# A nanobody against a MerR-type domain of Desulfonema limicola

The target is a MerR-type helix-turn-helix protein from Desulfonema limicola, possibly one domain of a larger transcription regulator.

Target sequence: MKKNDYGIGEVTHLTGVTIKQLRYWEEKNLIPKPERIVCGERAYRRYDEELLKLISTMKKLIDEGMTVSGASKKAQEIITDEEIKNMEVKNDA

Starting nanobody: QVQLQESGGGLVQAGGSLRLSCAASGSVTESNAMGWYRQAPGKQREFVAISHLGINVEAGSVKGRFTISRDNAKNTVYLQMNSLEPEDTAVYYCNVRKGGKNYWGQGTQVTVSA

Structure prediction before any mutation:
Amino acid sequence: MKKNDYGIGEVTHLTGVTIKQLRYWEEKNLIPKPERIVCGERAYRRYDEELLKLISTMKKLIDEGMTVSGASKKAQEIITDEEIKNMEVKNDA
Amino acid sequence: QVQLQESGGGLVQAGGSLRLSCAASGSVTESNAMGWYRQAPGKQREFVAISHLGINVEAGSVKGRFTISRDNAKNTVYLQMNSLEPEDTAVYYCNVRKGGKNYWGQGTQVTVSA
């Protein structure tokens, strides 16, 4: 099921990353800041599929033994390399 | 929905420079790849550059002459084009990937005269 908009609780459920970890990663600029949507007096974090994929990839790398900082950099490289290859394959076809 | 507006194209003499801009409206973050493609008459659309997650990459054919940069606060990506050659003549398109979809601008013409 393609979903383009996830709340923080959904992200923790799908990835196994805790709410505390997600807030920490955001605070330390280890992940991009999610969009915020204001409802009344509160602002809610909204994660898109691309950010969810980054978080999932980081979690996998951490589980495999990387430091959080190393996993952040490596996950960003992996995902960006995939995007570049997708773009280049489209142009070469 | 994402909408893209390119600017900065035009006519320039060989050896000259241009800077293209592409502003995205809507919810775009650093996690969403933004980039540039170009299409010369009679040719396929070709990858030029990408900015994604703080990583900037230019295609080998333009590396060293073109530089992509990005201002996430403005949801805007730029293409600095130096040492332009007539072979760089094309329509340049901005692209954003979000929600598994590609969003394209209408394109801006760059014409490089000898």

The site spans a loop around target P32, the acidic D48 and E50, nearby L51 and L54, and a helical stretch from Q76 to M87. Numbering is sequential along each chain, with no antibody scheme applied.

All structures here are computed, and every effect on binding is a prediction drawn from them. Mutations are always in the nanobody. Each mutant is built on the reference, the best design so far, and replaces it only by improving on it.

## I55V

In CDR2, I55 rests against target E77 and T80. The predicted affinity of I55V is compromised. Valine keeps T80 but loses E77, probably because it is a carbon shorter.

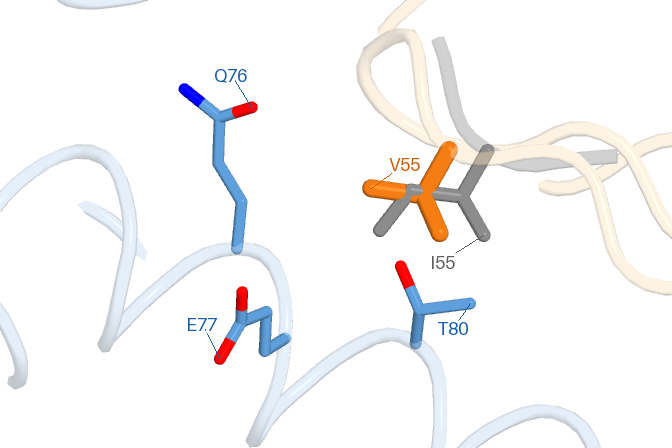
I55V beside target Q76, E77 and T80, with the old side chain gray, the new one orange and target residues blue. Throughout, dashed lines are the polar contacts of just the one model drawn; the description keeps to bonds found in a majority of the models.

## G54Q

G54, also in CDR2, has no lasting contact with the target. The G54Q mutant is predicted to bind better and becomes the reference. Glutamine hydrogen-bonds to the backbone of target N29, and both packs against and hydrogen-bonds to target Q76. The gain likely comes from bridging loop and helix at a previously idle position.

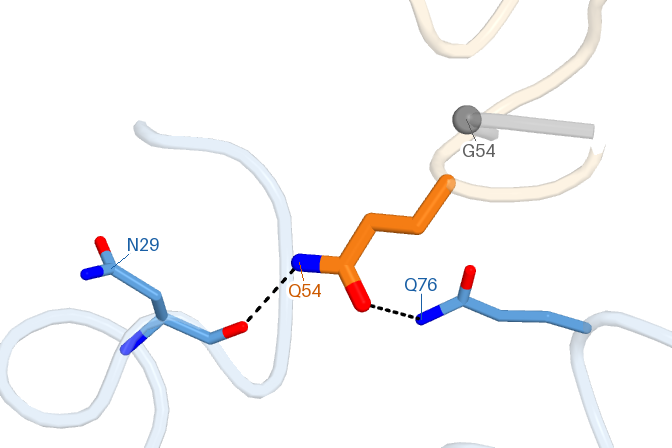
G54Q with target N29 and Q76.

## S31L/A33Y

In CDR1, S31 lies against target E50 and A33 against target E83. Computed affinity following S31L/A33Y turns out far lower. Leucine meets target P32 and L51, and tyrosine stays on E83, but nanobody I50 loses target T80, E83 and M87. The added bulk may disturb neighboring packing, though neither mutation can be singled out.

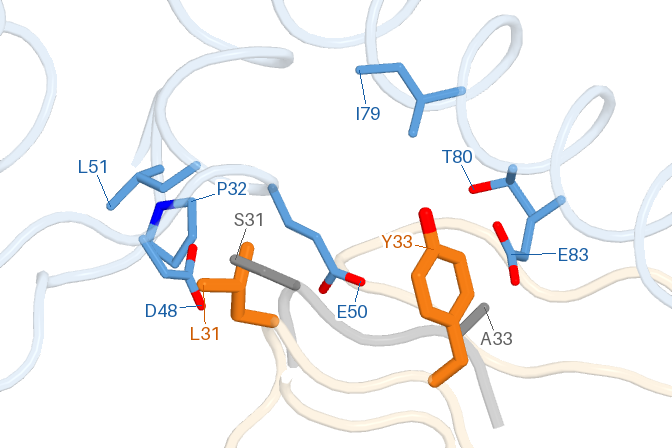
S31L/A33Y with target P32, D48, E50, L51, I79, T80 and E83.

## L53S/K98N/K101T

CDR2's L53 sits against target P32, L54 and Q76; in CDR3, K98 grazes target E50 and K101 has no regular partner. Against the target, L53S/K98N/K101T makes for a much worse predicted binder. The CDR3 replacements stay peripheral, while serine no longer reaches target L54. Lost hydrophobic packing is a plausible cause.

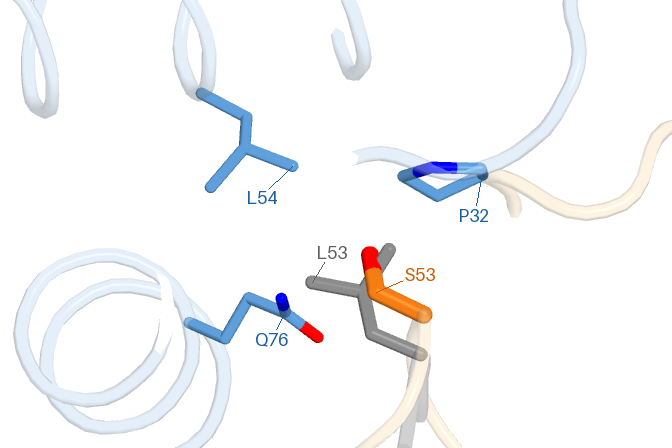
L53S with target P32, L54 and Q76.

## I55L/G100S

I55 now contacts target Q76, E77 and T80, and CDR3's G100 brushes target E50. Judged against the reference, I55L/G100S confers essentially no change in modeled binding. Leucine loses T80, serine has no steady partner, and the pose shifts. New hydrogen bonds from nanobody S31 and H52 to target D48 and E50 may compensate.

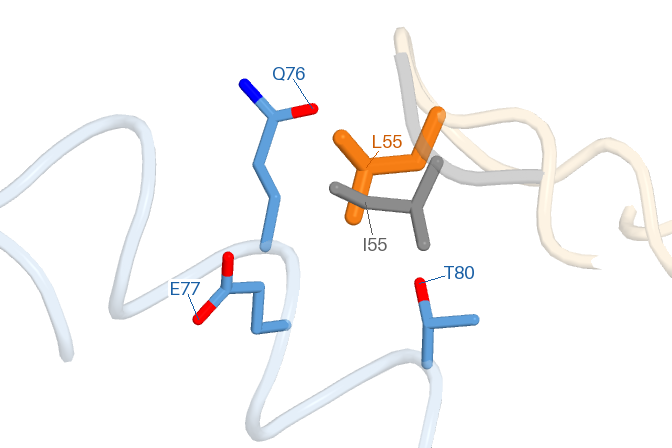
I55L with target Q76, E77 and T80.

## M34F/K101G

CDR1's M34 only skims target M87, and K101 stays clear of the target. With M34F/K101G, predicted binding holds steady. Neither new residue engages the target, which suggests that both positions lie outside the working interface.

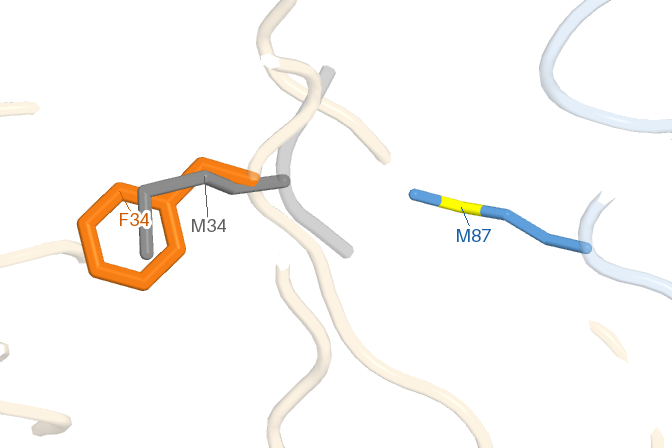
M34F with target M87.

## L53S/V57I

L53 covers target P32, L54 and Q76, while V57 of CDR2 touches target I84. Expected affinity for L53S/V57I is severely compromised. Isoleucine preserves the I84 contact, but serine retains only Q76. A second large loss involving L53S points toward a need for nonpolar bulk there, although the mutation is never tested alone.

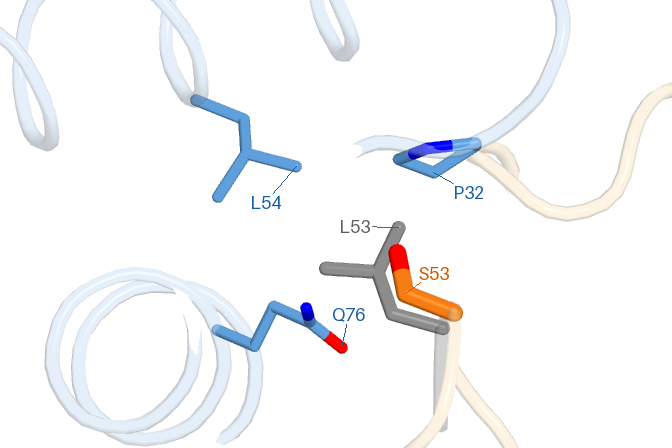
L53S with target P32, L54 and Q76.

## T29D/I50L/L53V

CDR1's T29 lightly touches target E35 and D48. CDR2's I50 lies along target T80, E83, I84 and M87, and L53 meets target P32, L54 and Q76. This mutant is predicted to bind far worse. Modeling finds no reliable pose, so contacts cannot explain the loss. Charge repulsion at 29 and poorer fit at 50 or 53 are all possible.

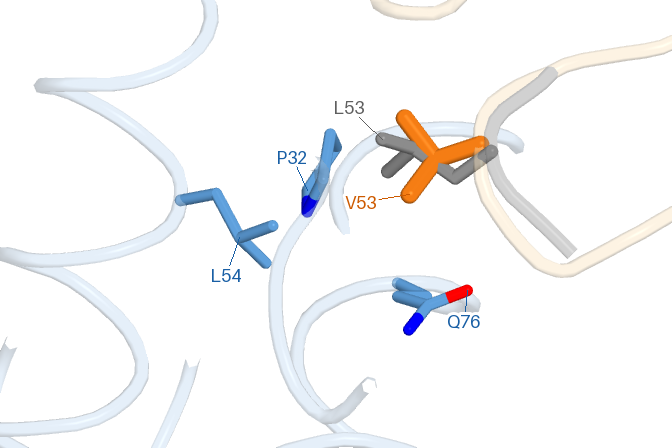
L53V, laid onto the earlier design's pose, with target P32, L54 and Q76.

## R97K

CDR3's R97 forms a salt bridge with target E83 and leans on target N86 and M87. Modeled affinity following R97K turns out lower. Lysine keeps the salt bridge but loses N86 and M87, and nanobody N102 gives up its hydrogen bond to the N86 backbone. In this pose, arginine's broader tip seems to supply packing as well as charge.

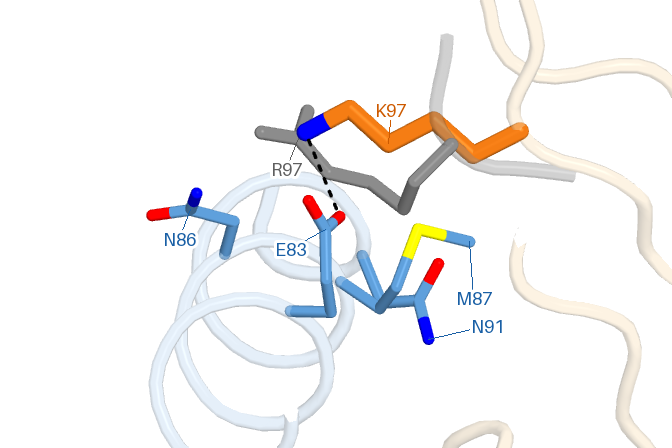
R97K with target E83, N86, M87 and N91.

## L53F

L53 occupies the patch formed by target P32, L54 and Q76. L53F makes for a better predicted binder and becomes the reference. Phenylalanine keeps those partners and adds target I79. The ring probably fills this largely nonpolar patch more completely, outweighing a lost hydrogen bond between nanobody Q54 and target Q76.

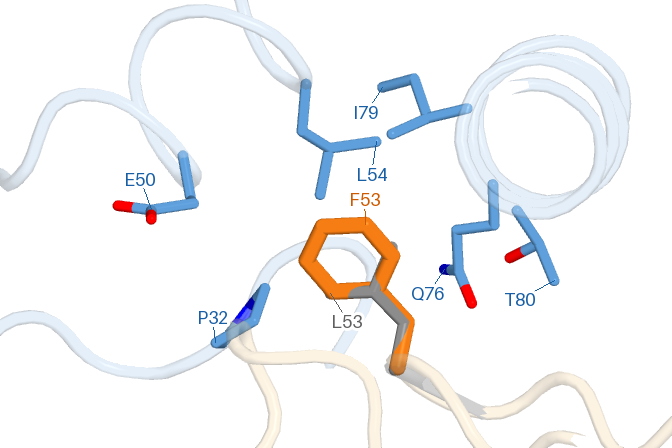
L53F with target P32, E50, L54, Q76, I79 and T80.

## S31T

S31 makes only glancing contact with target P32, D48, E50 and L51. Relative to the reference, S31T leaves computed binding about the same. Threonine packs against P32 and hydrogen-bonds to D48, but nanobody N32 and G99 lose their hydrogen bonds to E50, apparently an even trade.

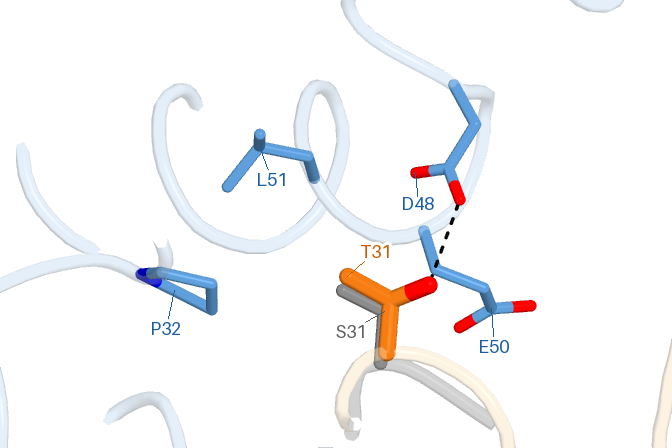
S31T with target P32, D48, E50 and L51.

## E30S

E30 of CDR1 lies against target P32. With E30S, predicted binding worsens. Serine hardly reaches the proline, and nanobody N32 loses its hydrogen bond to target E50. Glutamate's longer carbon chain may help seat this loop.

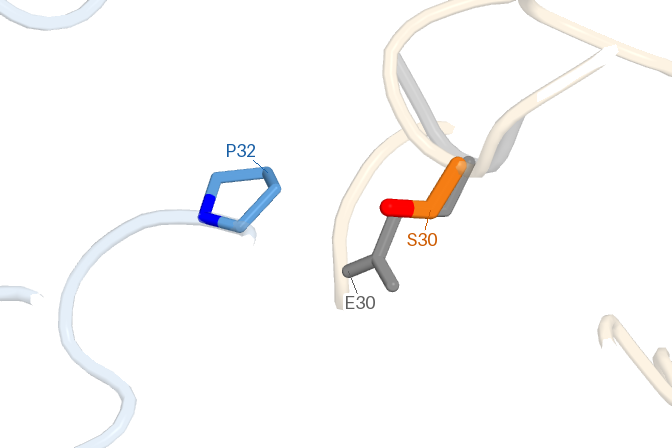
E30S with target P32.

## A33F/I55R

A33 touches target E83, and I55 lies across target Q76, E77 and T80. Predicted affinity for A33F/I55R is improved, and this mutant becomes the reference. The pose shifts: phenylalanine spreads over target E50, I79, T80 and E83, while arginine keeps isoleucine's partners and adds a salt bridge to target D81. Broader packing, charge pairing or both may be responsible.

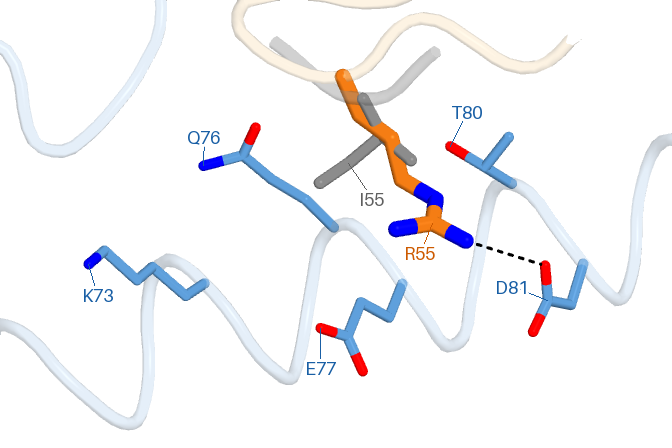
I55R with target K73, Q76, E77, T80 and D81.

## F53V/K98R/G99V

F53 now contacts target N29 through P32, plus Q76. In CDR3, K98 pairs with target D48, and the G99 backbone hydrogen-bonds to target E50. The mutant is expected to bind worse. V99 keeps the backbone bond and adds target N4, but V53 holds only P32 and Q76, and R98 forms no salt bridge. Either loss could account for the decline.

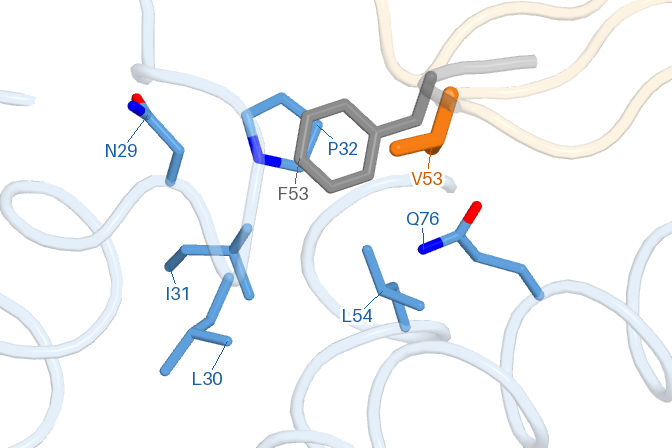
F53V with target N29, L30, I31, P32, L54 and Q76.

## N32Q/G99S/G100N

CDR1's N32 hydrogen-bonds to target D48 and E50, and the G99 and G100 backbones also bond to E50. Computed affinity following N32Q/G99S/G100N turns out roughly unchanged. Q32 and S99 preserve their bonds, and S99 reaches target N4. That may offset the loosening of N100 from E50 and the loss of nanobody K98's salt bridge.

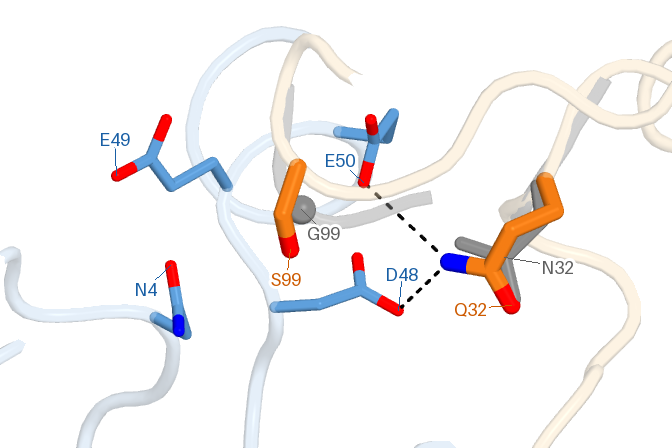
G99S and N32Q with target N4, D48, E49 and E50.

## R55V/R97K

R55 packs along target Q76, E77 and T80 and pairs with target D81; R97 pairs with target E83. R55V/R97K makes for a predicted binder of about equal strength. Valine retains Q76 and T80, and lysine keeps its salt bridge. The D81 bridge thus appears dispensable. Valine at 55 and lysine at 97 each hurt earlier, so their cost seems to depend on the surrounding design.

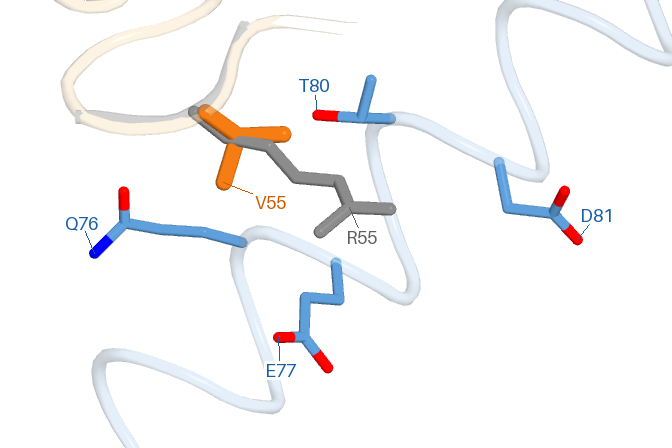
R55V with target Q76, E77, T80 and D81.

## F53E

F53 lies between target Q76 and the loop from N29 to P32. Judged against the reference, F53E confers greatly diminished predicted binding. No dependable pose emerges. The likely reason is that a carboxylate, which is costly to strip of water, replaces the ring on a mostly nonpolar surface.

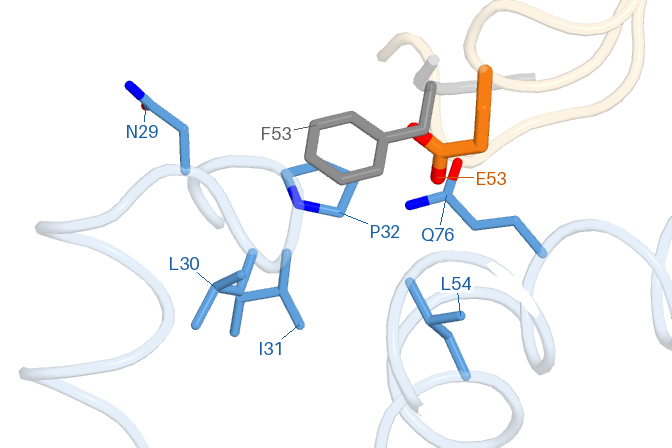
F53E with target N29, L30, I31, P32, L54 and Q76.

## E30W/G99H

E30 rests on target P32, and the G99 backbone bonds to target E50. With E30W/G99H, modeled binding worsens. Tryptophan stays on P32, while histidine leaves E50 for target N4, E35 and D48. Nanobody N32 and K98 lose their polar links to the D48/E50 patch, which may explain the drop, though either mutation could be the cause.

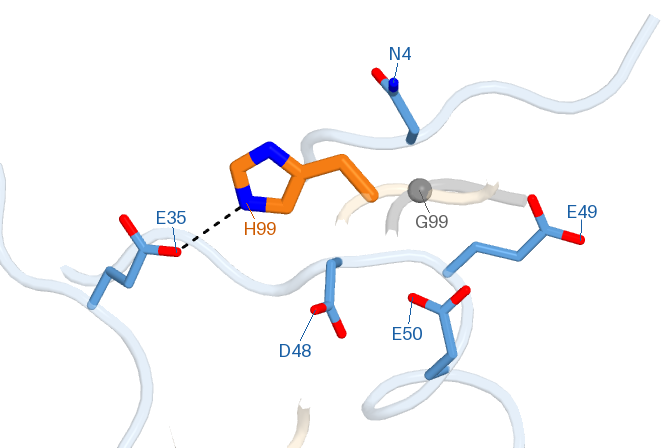
G99H with target N4, E35, D48, E49 and E50.

## F33P/H52F/G99N

F33 covers target E50, I79, T80 and E83, CDR2's H52 touches target I79, and the G99 backbone bonds to target E50. Predicted affinity for F33P/H52F/G99N is improved, making it the reference. Proline scarcely meets the target, but F52 spans target L54, Q76, I79 and T80. N99 keeps the E50 bond, touches target N4 and bonds to the backbone of target E49. The new ring may take over the helix packing of the old, though the three contributions cannot be separated.

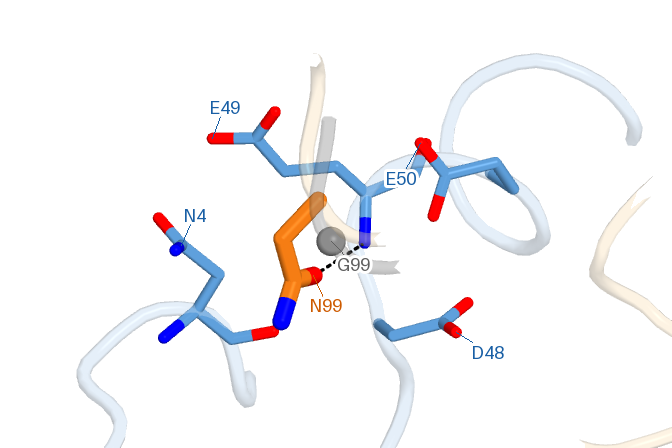
G99N with target N4, D48, E49 and E50.

## The resulting design

The best design carries A33P/H52F/L53F/G54Q/I55R/G99N relative to the start. It is predicted to bind far better, with a confidently modeled interface.

Final nanobody: QVQLQESGGGLVQAGGSLRLSCAASGSVTESNPMGWYRQAPGKQREFVAISFFQRNVEAGSVKGRFTISRDNAKNTVYLQMNSLEPEDTAVYYCNVRKNGKNYWGQGTQVTVSA

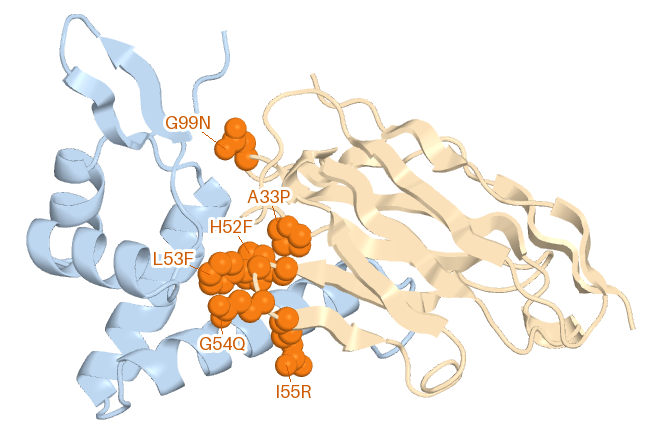
The whole final complex, with the target pale blue, the nanobody pale orange and side chains that differ from the start as orange spheres.

## What the target wants

The predictions favor a CDR2 that fills the space between the target's P32 loop and its Q76–T80 helical face. The clearest preferences are phenylalanine at nanobody position 53 and glutamine at 54, each supported by a single mutation. Phenylalanine at 52 extends the packing, though it is tested only in combination. Nanobody I50 and framework Y37, F47 and W104 cover the helix onward to target M87 and E88.

Around this core, the models favor polar partners for the target's acids. Nanobody S31, N32, K98, N99 and the G100 backbone serve target D48 through E50, and R97 pairs with target E83. Position 55 accepts several side chains, depending on context, and position 33 appears in improved designs as both phenylalanine and proline.

The predictions argue against a small or acidic residue at 53, against shortening E30 to serine, and against the S31L/A33Y pair. Bulky changes that pull the nanobody's polar contacts away from target D48 and E50 also look unfavorable.